User: How can a binder grip a site made of strands and loops, where exposed backbone needs hydrogen-bond partners and hydrophobic side chains lie beside charged ones? The target is an MmpS family membrane protein from Mycobacteriales, and the binder is a nanobody.

Target: MSAASETSAAAQPTGASVGTATMEVTGGSAPVTIRYRINGGPETTETSVTLPWSKDYTVYNEVPSSVSVTGGGEVTCTIMMGRSLVSYKTETNPTCEFAYYG

Starting nanobody: QVQLVESGGGLVQAGGSLRLSCAASGFTSSRAIYAWYRQAPGKEREWVAAINAEDGETKYADSVKGRFTISRDNAKNTVYLQMNSLKPEDTAVYYCYVFSGRPYWGQGTQVTVSA

Model: It has to cover nonpolar surface while satisfying the polar groups it buries. Initially, CDR2 surrounds target Tyr88, CDR3 reaches from target Ser84 to Tyr101, and the framework meets target Arg83 and Leu85. Numbering is sequential along each chain, not an antibody scheme. All structures and outcomes here are computed, and none is measured.

User: What does Y97I/F99N do in CDR3?

Model: It is predicted to weaken binding greatly. Binder Tyr97 lies against target Ser84 and Leu85 and hydrogen-bonds to the Leu85 backbone, while binder Phe99 covers target Val86 and Phe98. The variant cannot be placed reliably, so losing the two rings is only a likely explanation.

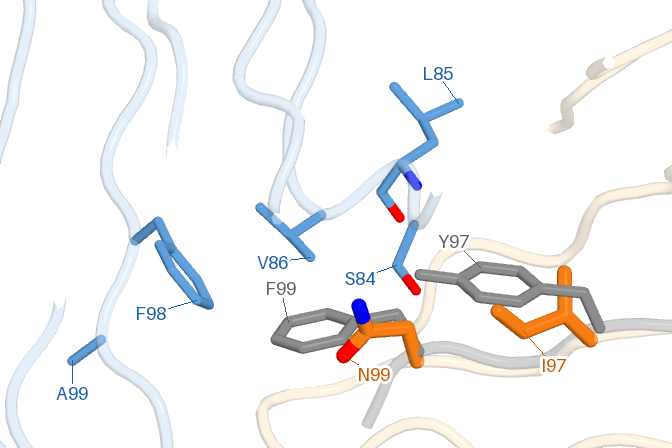
Y97I/F99N is laid onto the earlier pose near target Leu85, Val86 and Phe98, with old side chains gray, new ones orange and target residues blue. Throughout, dashed lines are the polar contacts of just the one model drawn; the text follows the consensus of the predictions, so the two can differ.

User: And G101I/R102G, further along that loop?

Model: Predicted affinity is far lower. Binder Gly101 makes a backbone-to-backbone hydrogen bond with target Tyr101, and binder Arg102 rests on target Tyr100. No dependable pose emerges, but moving the flexible glycine may distort the loop.

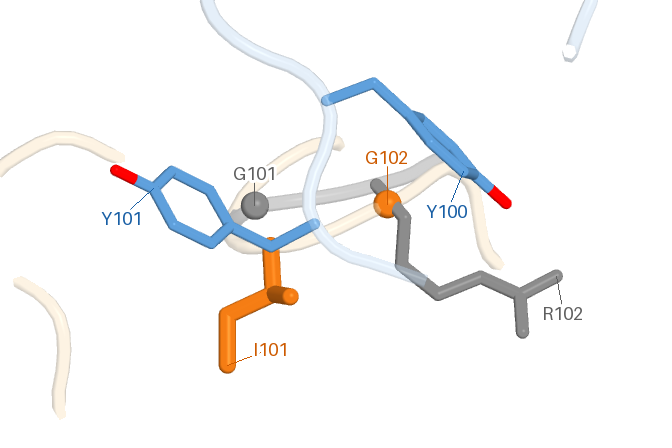
G101I/R102G is shown beside target Tyr100 and Tyr101.

User: How does D55N/P103N fare?

Model: It is expected to hurt. In CDR2, Asp55 forms a salt bridge with target Lys89, whereas neutral Asn55 only grazes target Glu91. Binder Pro103 sits against target Ser84 and Tyr100, but Asn103 just brushes the latter. Either loss could matter.

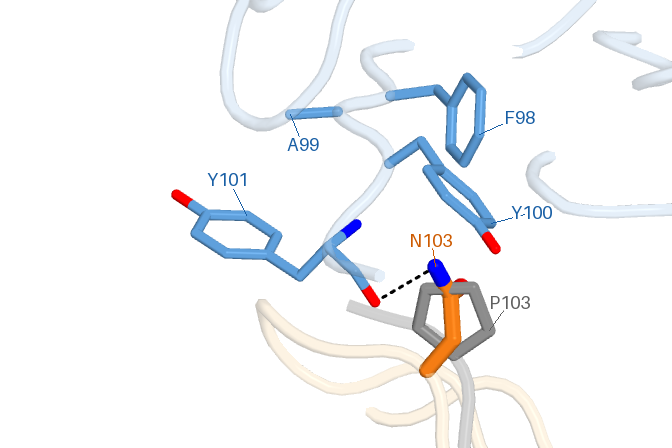
P103N appears near target Tyr100, with the old binder laid onto the new pose.

User: What about D55K/R102K?

Model: This pair is computed to be unfavorable. Binder position 55 trades its salt bridge with target Lys89 for one with Glu91, while binder Lys102 keeps arginine's contact with target Tyr100. The original charge pairing may be the more useful, though it is not tested alone.

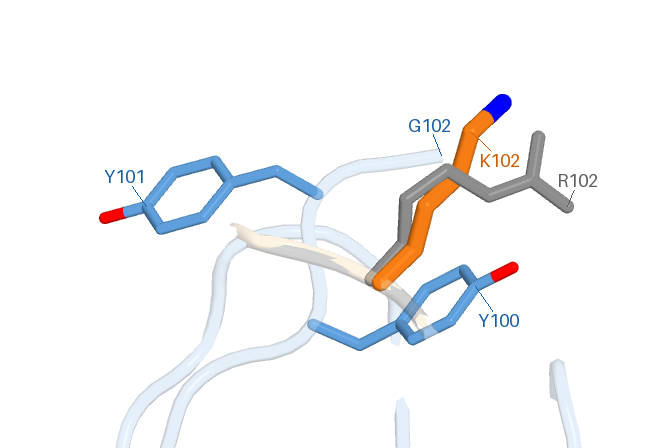
R102K is shown with target Tyr100, Tyr101 and Gly102.

User: What happens with N52Q/K59R/R102F?

Model: It is predicted to strengthen binding, and replaces the starting sequence as the working design. In CDR2, Gln52 keeps asparagine's contacts with target Tyr88 and adds a hydrogen bond to that residue's backbone. Binder Arg59 lies on Tyr88 as lysine does, but also hydrogen-bonds to target Thr78. Binder Phe102 retains target Tyr100 and reaches Gly102. Longer polar side chains and a flat ring could all contribute.

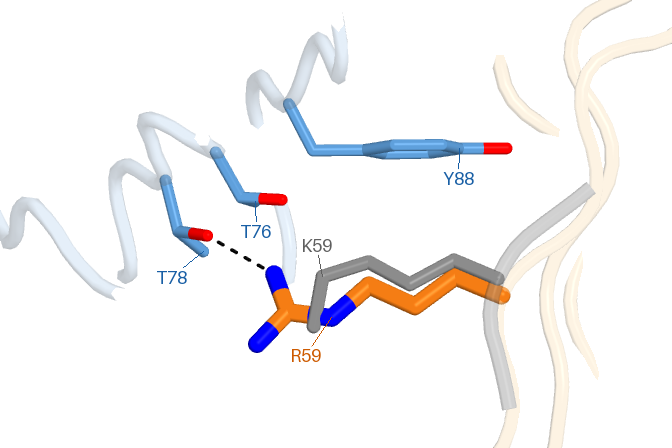
K59R is shown among target Thr76, Thr78 and Tyr88.

User: What comes of T58V/G101L?

Model: It is predicted to be very damaging. Binder position 58 scarcely meets target Tyr88 with either side chain. Binder Leu101 leans on target Tyr101 but loses glycine's backbone hydrogen bond, and binder Pro103 leaves target Tyr100. Added bulk seems a poor substitute for backbone pairing.

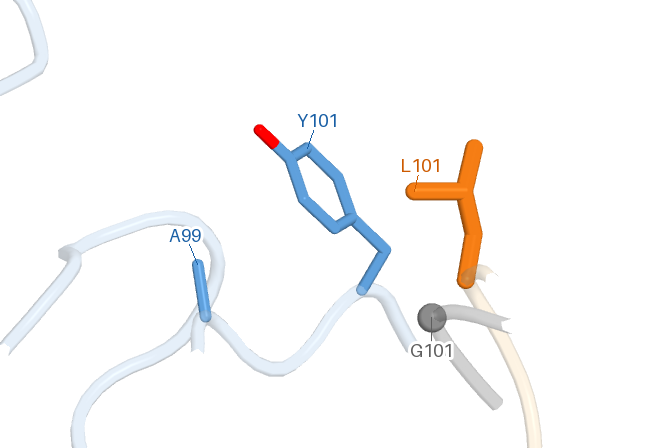
G101L is shown next to target Ala99 and Tyr101.

User: And R31K/F102Y?

Model: Predicted affinity is higher, and both mutations are carried forward. Position 31 in CDR1 has no lasting target contact before or after. Binder Tyr102 covers target Tyr100 and Gly102 just as phenylalanine does. Its hydroxyl may suit a partly exposed position, but the contacts do not explain the gain.

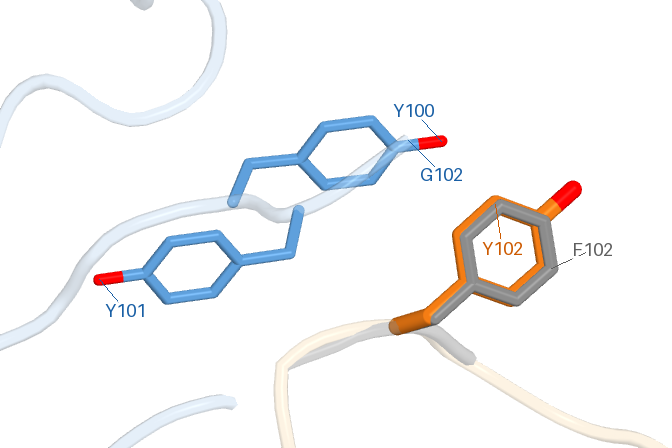
F102Y is shown alongside target Tyr100 and Gly102.

User: What does A32L/R59K change?

Model: It is predicted to be tolerated, without a clear gain, so the working design stays. Neither alanine nor leucine at CDR1 position 32 steadily touches the target. Binder Lys59 loses the hydrogen bond to target Thr78 but stays on Tyr88, suggesting that this bond is dispensable.

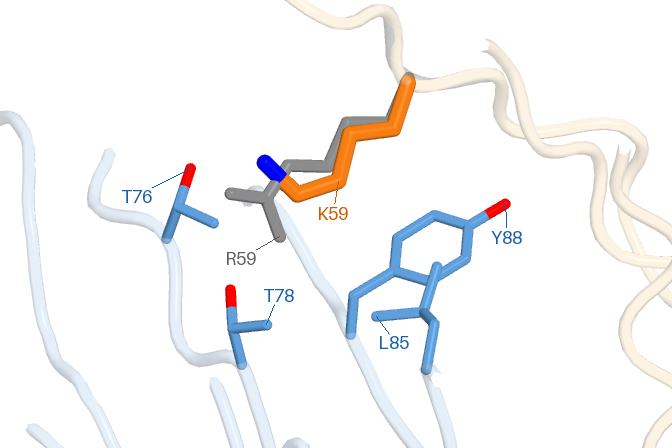
R59K is shown near target Thr78 and Tyr88.

User: How about R59W/Y97Q?

Model: This is expected to hurt badly. It replaces binder Arg59, which contacts target Thr78 and Tyr88, and removes the binder's Tyr97 ring from target Ser84 and Leu85. The new arrangement is uncertain: glutamine may fall short of the target backbone, or tryptophan may be too bulky.

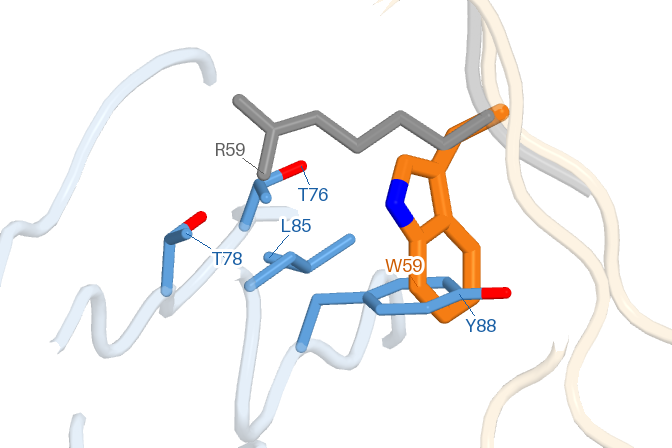
R59W is laid onto the earlier pose beside target Thr78 and Tyr88.

User: What is the outcome of I33V/D55E/Y97L?

Model: Predicted affinity is much lower. Ile33 in CDR1 spans target Val86, Ser87 and Tyr88, and valine offers less surface. Binder Glu55 keeps the charge that pairs with target Lys89, but binder Leu97 has no hydroxyl for the target's Leu85 backbone. With no trustworthy pose and three mutations together, the cause stays open.

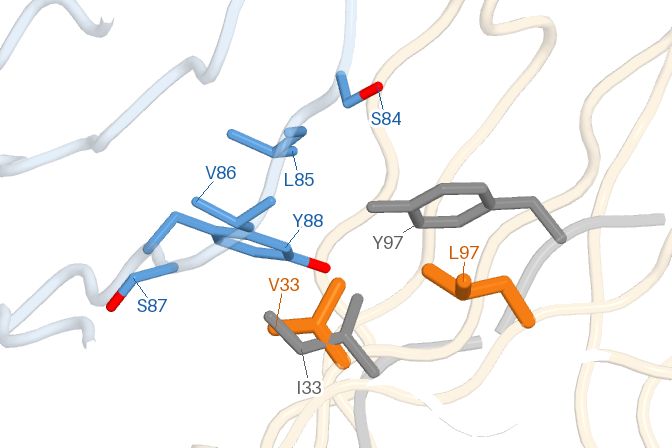
I33V/Y97L is shown along target Ser84 through Tyr88.

User: And A50Y/Q52L/R59N, all in CDR2?

Model: The combination is computed to be highly unfavorable. All three replaced residues touch target Tyr88, and the variant finds no convincing placement. Plausibly, tyrosine overfills alanine's space, leucine forfeits glutamine's side-chain hydrogen bond, or asparagine lacks arginine's reach.

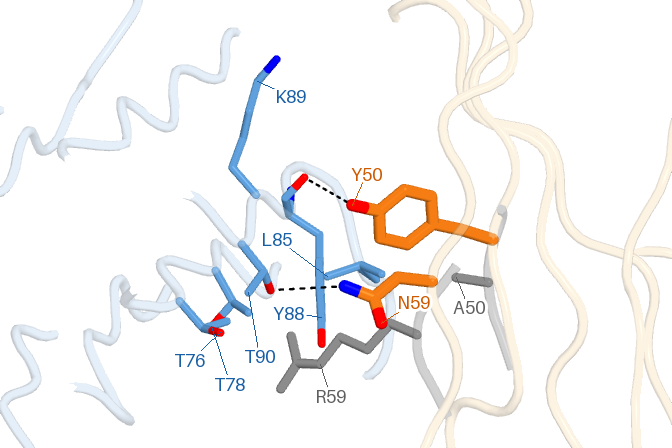
A50Y/R59N is shown around target Thr78 and Tyr88.

User: What follows from A32L/Y102R?

Model: Predicted affinity is about unchanged, and the working design is kept. Binder position 32 again makes no steady contact. Binder Arg102 preserves tyrosine's contacts with target Tyr100 and Gly102, hydrogen-bonds to Tyr100 and reaches Tyr101. Elsewhere, binder Pro103 gains target Ser84, while binder Tyr97 loses its packing against target Leu85. These shifts may offset each other.

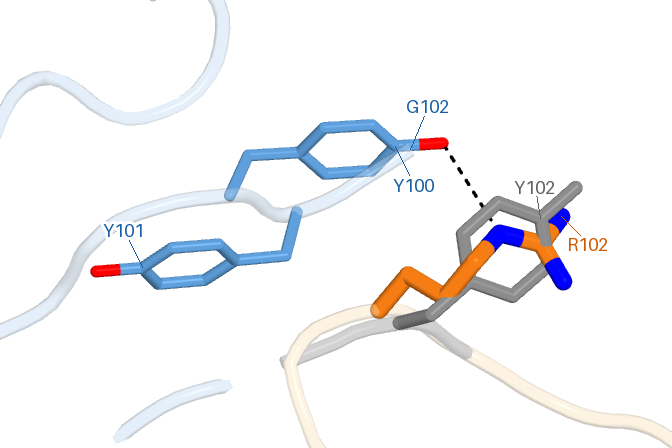
Y102R is shown with target Tyr100, Tyr101 and Gly102.

User: How does I33R/G101I do?

Model: It is predicted to weaken binding sharply. A long, charged side chain replaces binder Ile33 beside target Val86 and Tyr88, and a branched one replaces the glycine paired with target Tyr101. Either could disrupt the fit, though the resulting geometry is unresolved.

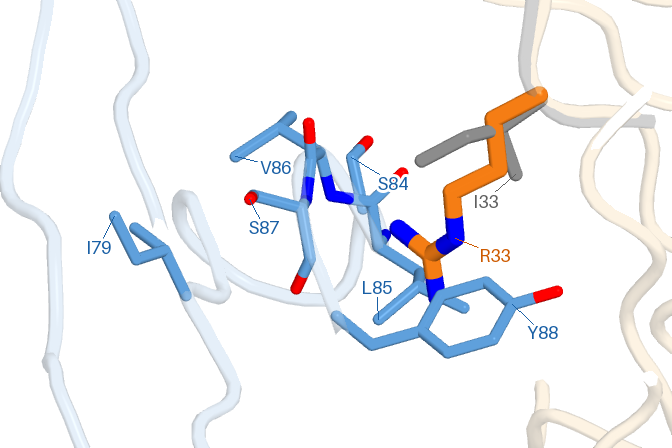
I33R is laid onto the earlier pose near target Val86, Ser87 and Tyr88.

User: What about I33L/Y102N?

Model: It is predicted to be severely damaging. Leucine keeps binder position 33 hydrophobic but branches differently, which may fit poorly over target Val86 through Tyr88. Binder Asn102 offers less surface than tyrosine for target Tyr100. No reliable structure separates these possibilities.

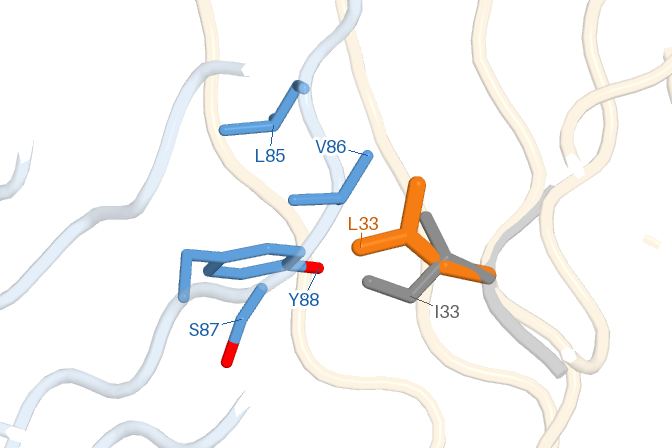
I33L is shown against target Val86, Ser87 and Tyr88.

User: And R59Y/P103I?

Model: This is expected to help, and becomes the working design. Binder Tyr59 gives up arginine's hydrogen bond to target Thr78 and lies across Thr76, Thr78 and Tyr88. Binder Ile103 touches target Ser84 as well as Tyr100, proline's only partner in the preceding design. Broader packing apparently outweighs losses elsewhere, including binder Glu57's hydrogen bond to the target's Thr90 side chain.

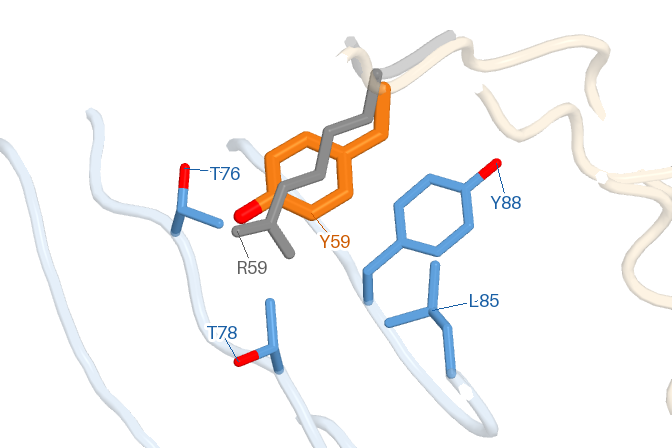
R59Y is shown beside target Thr76, Thr78 and Tyr88.

User: What does T58I/F99I do?

Model: It is computed to be strongly unfavorable. Binder Thr58 only skims target Tyr88, whereas binder Phe99 covers target Val86 and Phe98. Isoleucine may be unable to span that hydrophobic patch, although the variant's own contacts cannot be assigned.

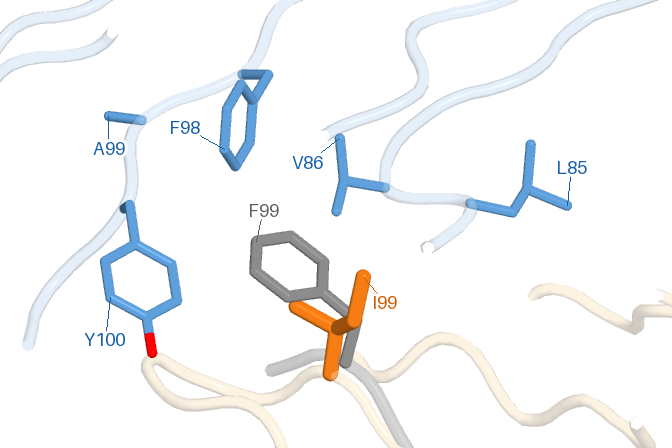
F99I is laid onto the earlier pose near target Val86 and Phe98.

User: How does A50L/F99I compare with the working design?

Model: Its predicted affinity is far lower. The binder again loses the ring facing target Val86 and Phe98, and leucine may crowd target Tyr88 where alanine fits. No credible pose results. The pattern points to Phe99, but it is never mutated alone.

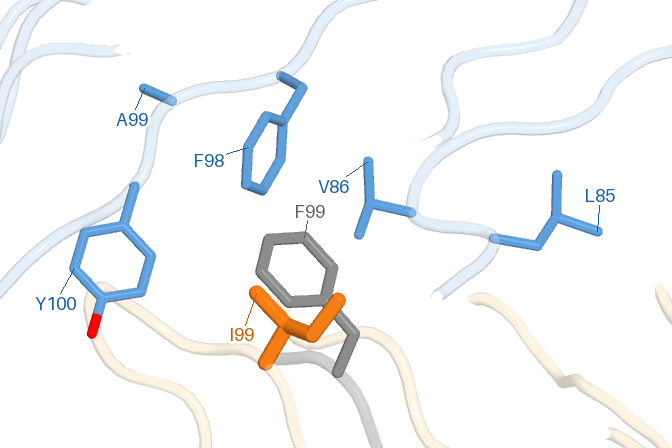
F99I is shown with target Val86 and Phe98.

User: Which design comes out best overall?

Model: The one carrying R31K/N52Q/K59Y/R102Y/P103I relative to the start. Its predicted binding is far better, and its interface is modelled with confidence.

Final nanobody: QVQLVESGGGLVQAGGSLRLSCAASGFTSSKAIYAWYRQAPGKEREWVAAIQAEDGETYYADSVKGRFTISRDNAKNTVYLQMNSLKPEDTAVYYCYVFSGYIYWGQGTQVTVSA

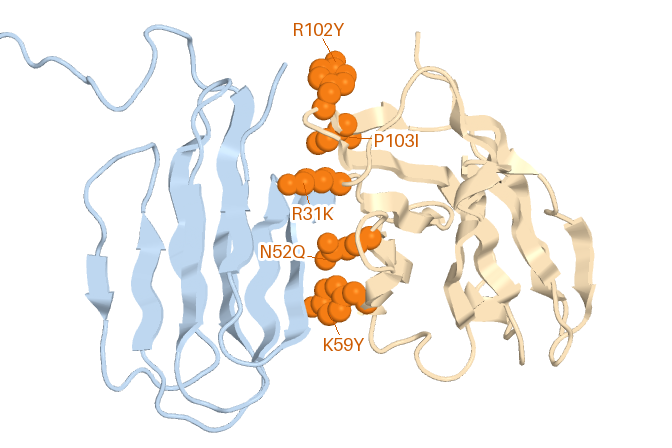
The whole final complex shows the target in pale blue and the binder in pale orange, with side chains that differ from the start as orange spheres.

User: What does this target want from a binder?

Model: The predictions favor enclosing target Tyr88 with binder Ile33, a small Ala50, a hydrogen-bonding Gln52 and an aromatic Tyr59, while acidic Asp55 and Glu57 face target Lys89. In CDR3, they favor Tyr97 bonding to the target's Leu85 backbone, Phe99 over target Val86 and Phe98, and Gly101 pairing with target Tyr101. Beside target Tyr100, they favor a large side chain at binder position 102, such as tyrosine or arginine, and a nonpolar one at 103. Framework Tyr37, Glu44 and Trp47 hold the target's Arg83 and Leu85 region, though no variant tests them.

Since mutations come in groups, each preference is an inference. The predictions argue against removing the binder's rings at 97 and 99, enlarging 50 or 101, reshaping 33, or giving up the negative charge at 55.